Mutating a Nanobody Against a DUF4325 Protein

A surface that mixes hydrocarbon with charge poses a chemical problem: a binder must cover the greasy side chains without stranding the polar groups beside them. The site on this DUF4325 domain-containing protein from Sphingobacteriaceae was such a surface, with leucines and isoleucines set among acidic, basic and hydroxyl-bearing residues in loops and helices.

Target sequence: MLVNIKEILNSDSALTPSSGELIYNIIEEEIASKRSISLDFKGIEIITSAFLNSAVGRLYSKYSSSELNSALHIVNIPNDDLQLLKKVIERAKAYFKDQKSFNEGLEGKFD

Starting nanobody sequence: QVQLQESGGGLVQAGGSLRLSCAASGNDEELNLLGWYRQAPGKEREFVAAIRRSGRTYYADSVKGRFTISRDNAKNTVYLQMNSLKPEDTAVYYCASISYGYWGQGTQVTVSS

The two are predicted to dock like this:
Amino acid sequence: MLVNIKEILNSDSALTPSSGELIYNIIEEEIASKRSISLDFKGIEIITSAFLNSAVGRLYSKYSSSELNSALHIVNIPNDDLQLLKKVIERAKAYFKDQKSFNEGLEGKFD
Amino acid sequence: QVQLQESGGGLVQAGGSLRLSCAASGNDEELNLLGWYRQAPGKEREFVAAIRRSGRTYYADSVKGRFTISRDNAKNTVYLQMNSLKPEDTAVYYCASISYGYWGQGTQVTVSS
């Protein structure tokens, strides 16, 4: 399935967490159903870390890197925006890894 | 880390002009897309204008034709020339590293009728 961000947002600017949530919901539905999705950046002029974290970074709370690498494909992203996306993903992986370790420590003490 | 310092705000009559400046420091990626947001009392912060290191510009519809953004890449300084000012342009104007979400402290612009 190919999803163009500009068409979903009806805008060439991807600025806010709420617009990121719209994209997240589409991606999460496809991945939860064991399907793959291509996220198409064609026509987007401005992208923020807030949007990318809500749309893509948040997926790392539910899915492994292996699952996302197999199911989520990024197409037509300019190099500068790709670098921003890589940093968002890197931070998301670290954040949810630390949170998982913290939660497992608490569960061990009560289990 | 990224530092952004605005200057040039003030009081101006409707129809007047004002030029804002922003001195920026940070790495090349963080400074690639610089720009301005504004926030009026009781309202949410809104995008005003942005400019890439390449010189490509972006404007909110509410300011197109009245505001001009420019930058000096050697100084990492961004300018907002605001012409034909209206009372509804009254706000705190924030310089921003748009893509990375860094903000300055803001400068007040007040447009009297």

All structures and changes in binding described here were computed, and none was measured. Each mutant was made from the template, the best design up to that point, and compared with it. Residues are numbered sequentially along each chain, not by an antibody convention.

1. L33→I altered a CDR1 leucine that rested against target I46. Scored against the target, this mutant showed a large loss in predicted affinity. It could not be placed reliably, perhaps because branching nearer the backbone spoiled the fit.

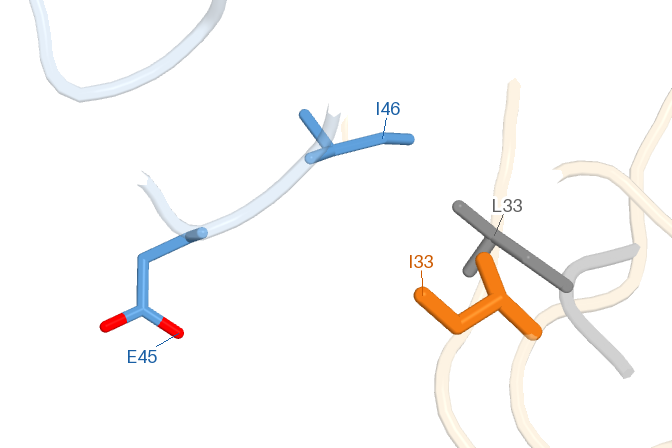
L33→I beside target E45 and I46, with the old side chain gray, the new one orange and target residues blue. Throughout, dashed lines are the polar contacts of just the one model drawn; only those that persist from model to model count as bonds in the text.

2. G101→Q added a side chain in CDR3, where glycine had only grazed target S49. Here the mutation raised predicted binding, and the mutant became the template. Glutamine lay against target T48 and A50, probably covering surface that glycine had left bare.

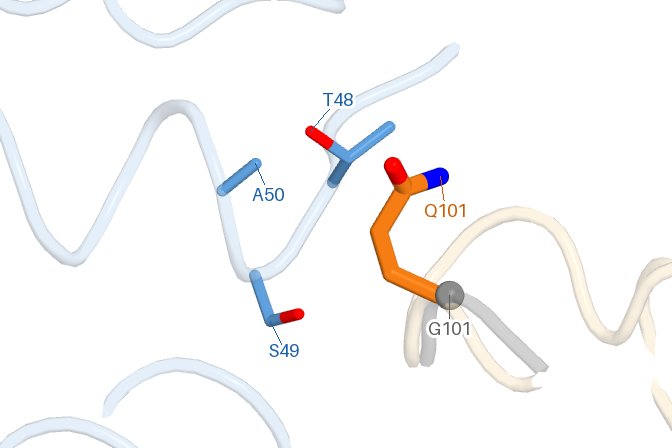
G101→Q with target T48, S49 and A50.

3. E29→R reversed a charge in CDR1. The glutamate had paired with target K87 in the starting design but had no steady partner in the template. The predicted affinity exceeded the template's, and the mutation was carried forward. Arginine formed a salt bridge with target D80 and leaned on Q83, apparently putting an idle position to use.

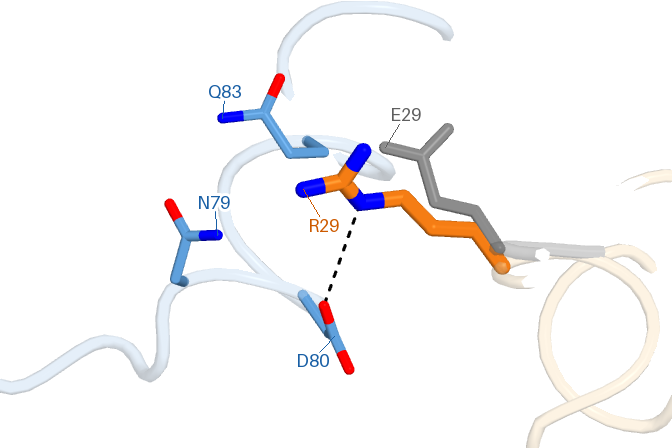
E29→R with target N79, D80 and Q83.

4. S99→E replaced a CDR3 serine that hydrogen-bonded to the target twice, through its hydroxyl to the I47 backbone and through its own backbone to that of S49. The predicted binding outcome was a loss. Only the S49 bond survived, and the new carboxylate lay near target D81, which probably repelled it.

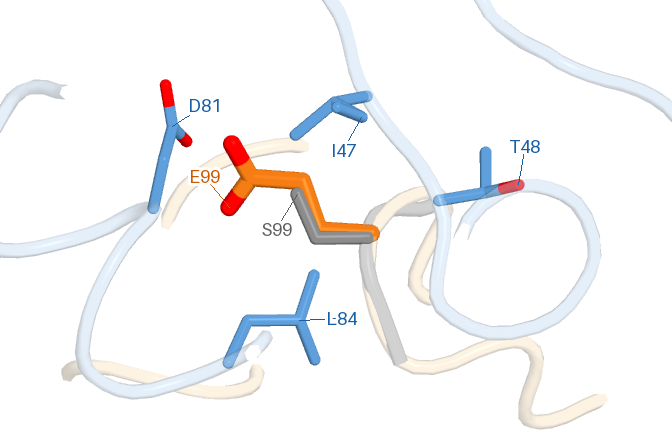
S99→E with target I47, T48, D81 and L84.

5. R52→K exchanged a CDR2 arginine, hydrogen-bonded to the backbone of target E45, for another base. The mutant scored far below the template in predicted affinity. No dependable binding geometry emerged, suggesting that positive charge could not substitute for arginine's reach and hydrogen-bonding pattern.

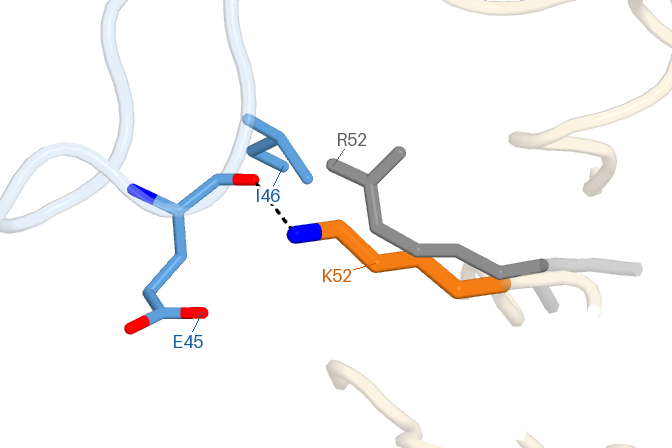
R52→K with target E45 and I46.

6. S99→D put a short acid in place of the serine bonded to target I47 and S49. Here predicted binding fell sharply. The complex could not be modelled with confidence; a carboxylate held near the target's backbone and D81 may have been hard to accommodate.

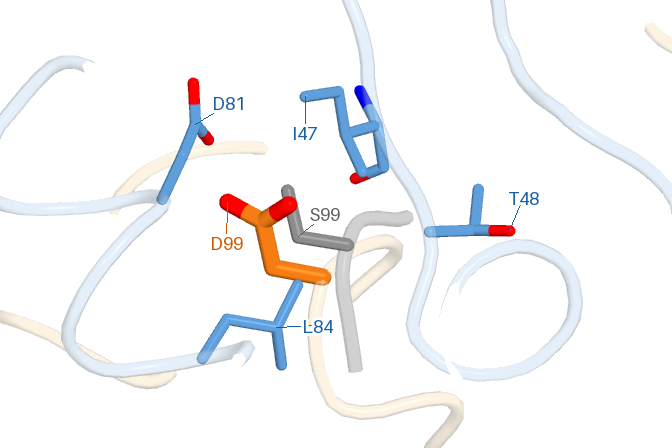
S99→D laid onto the template's pose, with target I47, T48, D81 and L84.

7. R52→P substituted proline for the arginine that reached the backbone of target E45. Its predicted affinity trailed the template's badly. Its placement was uncertain, but proline has no hydrogen-bond donor and may also have distorted CDR2.

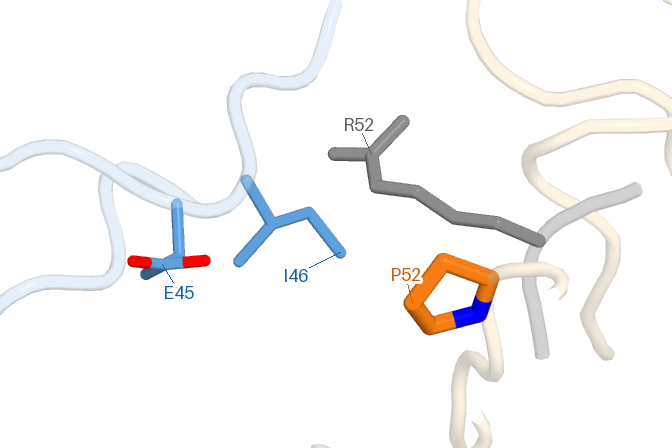
R52→P with target E45 and I46.

8. Y100→I changed a CDR3 tyrosine that lay against target L84 and K87 while its backbone bonded to S49. The predicted outcome was a heavy loss of binding. No convincing complex was obtained, possibly because isoleucine could not span the surface covered by the ring.

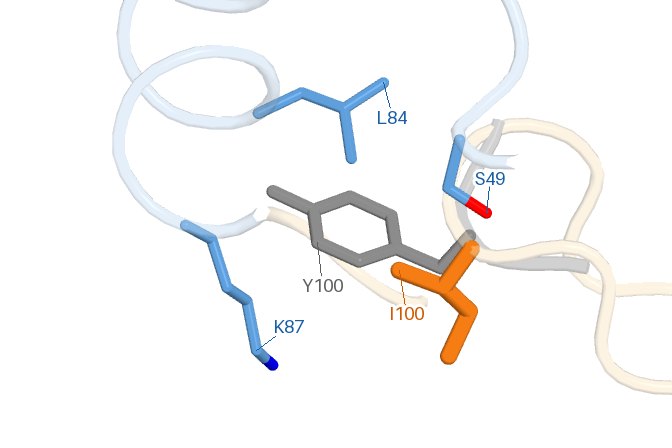
Y100→I laid onto the template's pose, with target S49, L84 and K87.

9. Q101→Y placed a ring where glutamine met target T48 and A50. This mutant showed a steep drop in computed affinity. The binder shifted: Y101 contacted target S49 and L84 and hydrogen-bonded to R91, while binder Y100 gained bonds to target D80 and K87. However, binder S99 lost both its backbone partners, and binder Y58 lost its bond to target E45. The new contacts apparently did not repay those sacrificed.

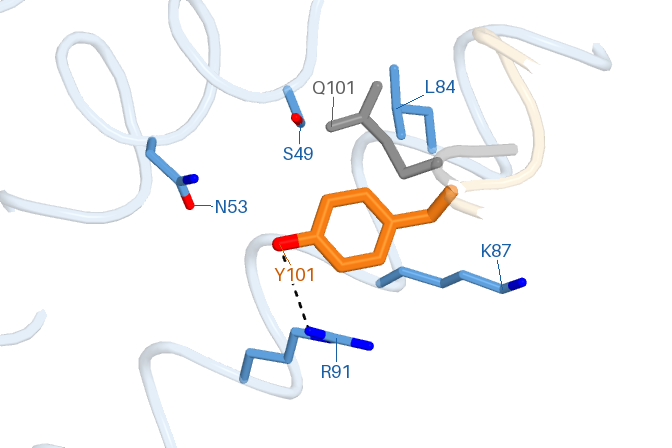
Q101→Y, with the old binder laid onto the new pose, near target S49, L84, K87 and R91.

10. S99→Q introduced a neutral amide in place of the serine bonded to target I47 and S49. Here predicted binding held about steady, and the template was retained. Glutamine kept the S49 backbone bond and traded the I47 bond for one to target D81. That exchange probably explained why it fared better than the similarly sized glutamate.

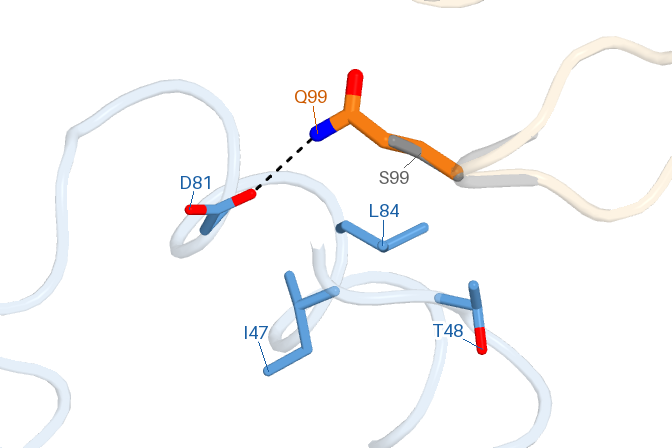
S99→Q with target I47, T48, D81 and L84.

11. Y58→L removed a CDR2 tyrosine that hydrogen-bonded to target E45 and lay across E45 and I46. The predicted affinity fell far short of the template's. Leucine still touched I46 but lost E45, so hydrophobic contact alone seemed insufficient.

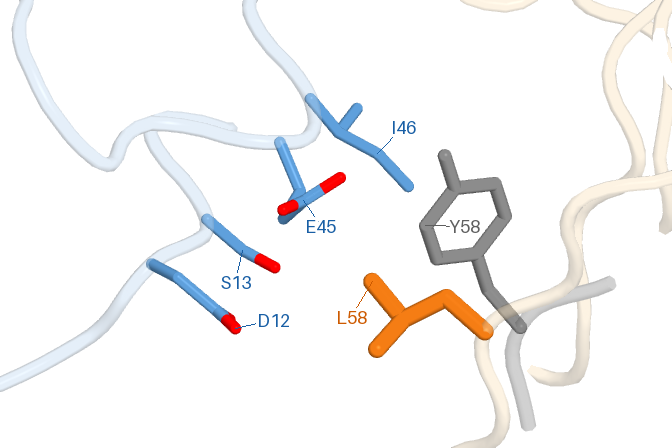
Y58→L with target D12, S13, E45 and I46.

12. Y58→N set a small polar side chain where tyrosine had engaged target E45 and I46. The modelled result was a large loss of binding. Asparagine touched only I46, presumably being too short to bond to E45, and the backbone bond from binder Y100 to target S49 also disappeared.

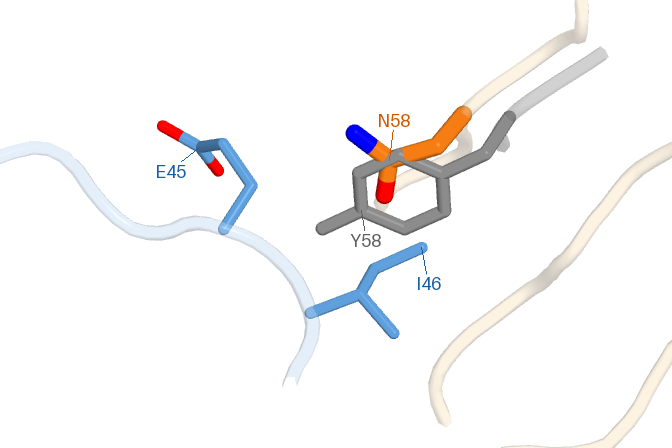
Y58→N with target E45 and I46.

13. S99→R brought a long, basic side chain to the position bonded to target I47 and S49. Against the target, the mutant scored far lower in predicted affinity. It had no trustworthy bound arrangement. Despite the nearby target acids D80 and D81, arginine may simply have been too bulky.

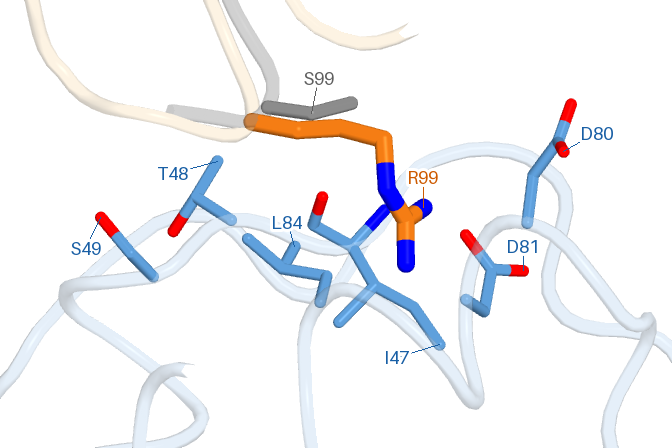
S99→R laid onto the template's pose, with target I47, S49, D80 and D81.

14. R52→Y offered a phenol in place of the guanidinium bonded to the backbone of target E45. Here the mutation greatly lowered predicted binding. As with lysine and proline, the complex was left unresolved, pointing to a specific need for arginine's shape and donors.

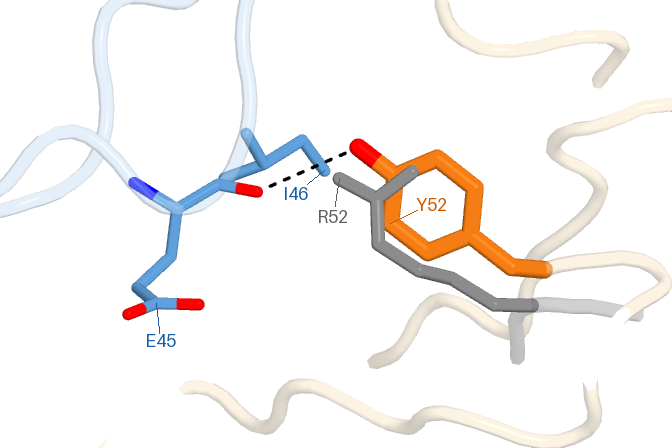
R52→Y with target E45 and I46.

15. S99→V put a small hydrocarbon in place of the serine bonded to target I47 and S49. The expected affinity lay far below the template's. No reliable placement was found; valine's side chain could bond to neither I47 nor D81, and its branching may have crowded the backbone.

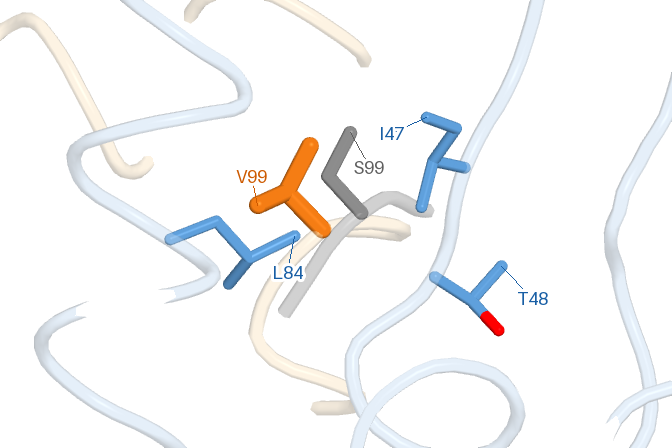
S99→V laid onto the template's pose, with target I47, T48 and L84.

16. Y58→R placed a positive charge where tyrosine met target E45 and I46. The predicted outcome was a large loss. Arginine kept contact with I46 but turned to other target residues, forming a salt bridge with D12 and a hydrogen bond with S13. These apparently could not replace the ring's hold on E45.

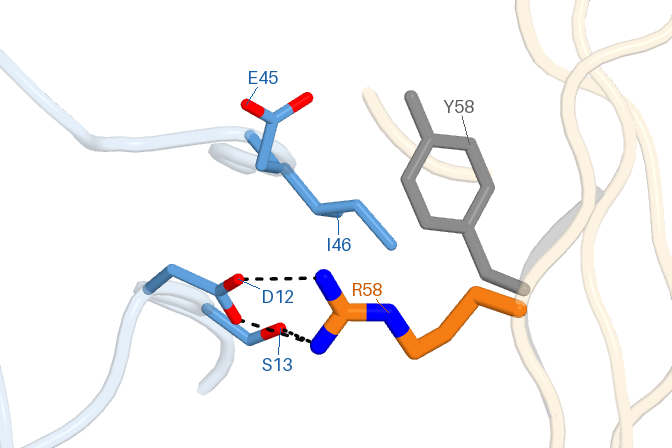
Y58→R with target D12, S13, E45 and I46.

17. Y58→I substituted a branched hydrocarbon for the tyrosine on target E45 and I46. The mutant scored much lower in computed affinity. Only the I46 contact remained, and binder Y100 lost its bond to target S49. Every replacement at position 58 had given up E45, the likely common cause.

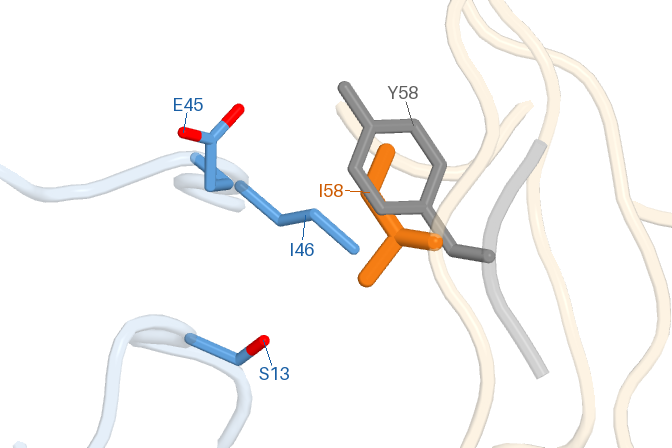
Y58→I with target S13, E45 and I46.

18. S99→L placed a larger hydrocarbon at the serine bonded to target I47 and S49. Here predicted binding dropped steeply. The binder could not be positioned with confidence, consistent with a polar setting ill suited to a side chain unable to hydrogen-bond.

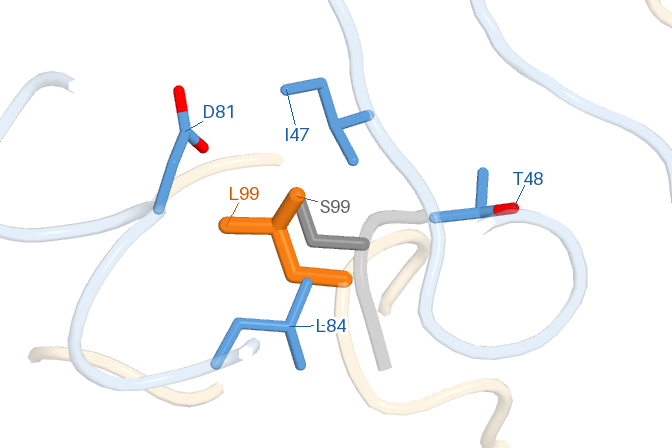
S99→L laid onto the template's pose, with target I47, T48, D81 and L84.

The best design was therefore E29→R + G101→Q. Its interface was modelled with confidence, and its predicted binding far exceeded that of the starting nanobody.

Final sequence: QVQLQESGGGLVQAGGSLRLSCAASGNDRELNLLGWYRQAPGKEREFVAAIRRSGRTYYADSVKGRFTISRDNAKNTVYLQMNSLKPEDTAVYYCASISYQYWGQGTQVTVSS

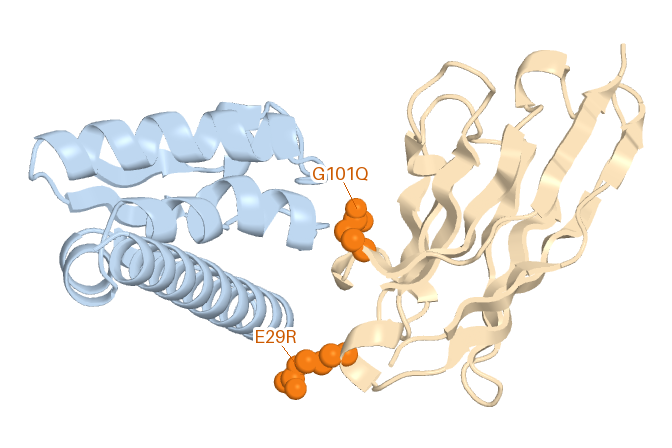
The final complex, with the target pale blue, the binder pale orange and the side chains that differ from the start as orange spheres.

The predictions favored a binder that gripped the target's E45–S49 stretch. Binder L33 covered target I46, R52 bonded to the E45 backbone, and Y58 supplied both a ring and a hydrogen bond to E45. In CDR3, position 99 suited a neutral hydrogen-bonding residue, serine or glutamine, and Y100 provided an aromatic face for target L84 and K87. The predicted gains came from lightly used positions: arginine at 29 for target D80, and glutamine at 101 for T48 and A50. Further contacts, untested by mutation, joined binder E30, N32, F47 and R56 to target K87, D80, L15 and E45, respectively.

The predictions disfavored charged or aliphatic side chains at binder position 99, tyrosine at 101, and every replacement tried at 33, 52, 58 and 100, including the seemingly conservative L33→I and R52→K.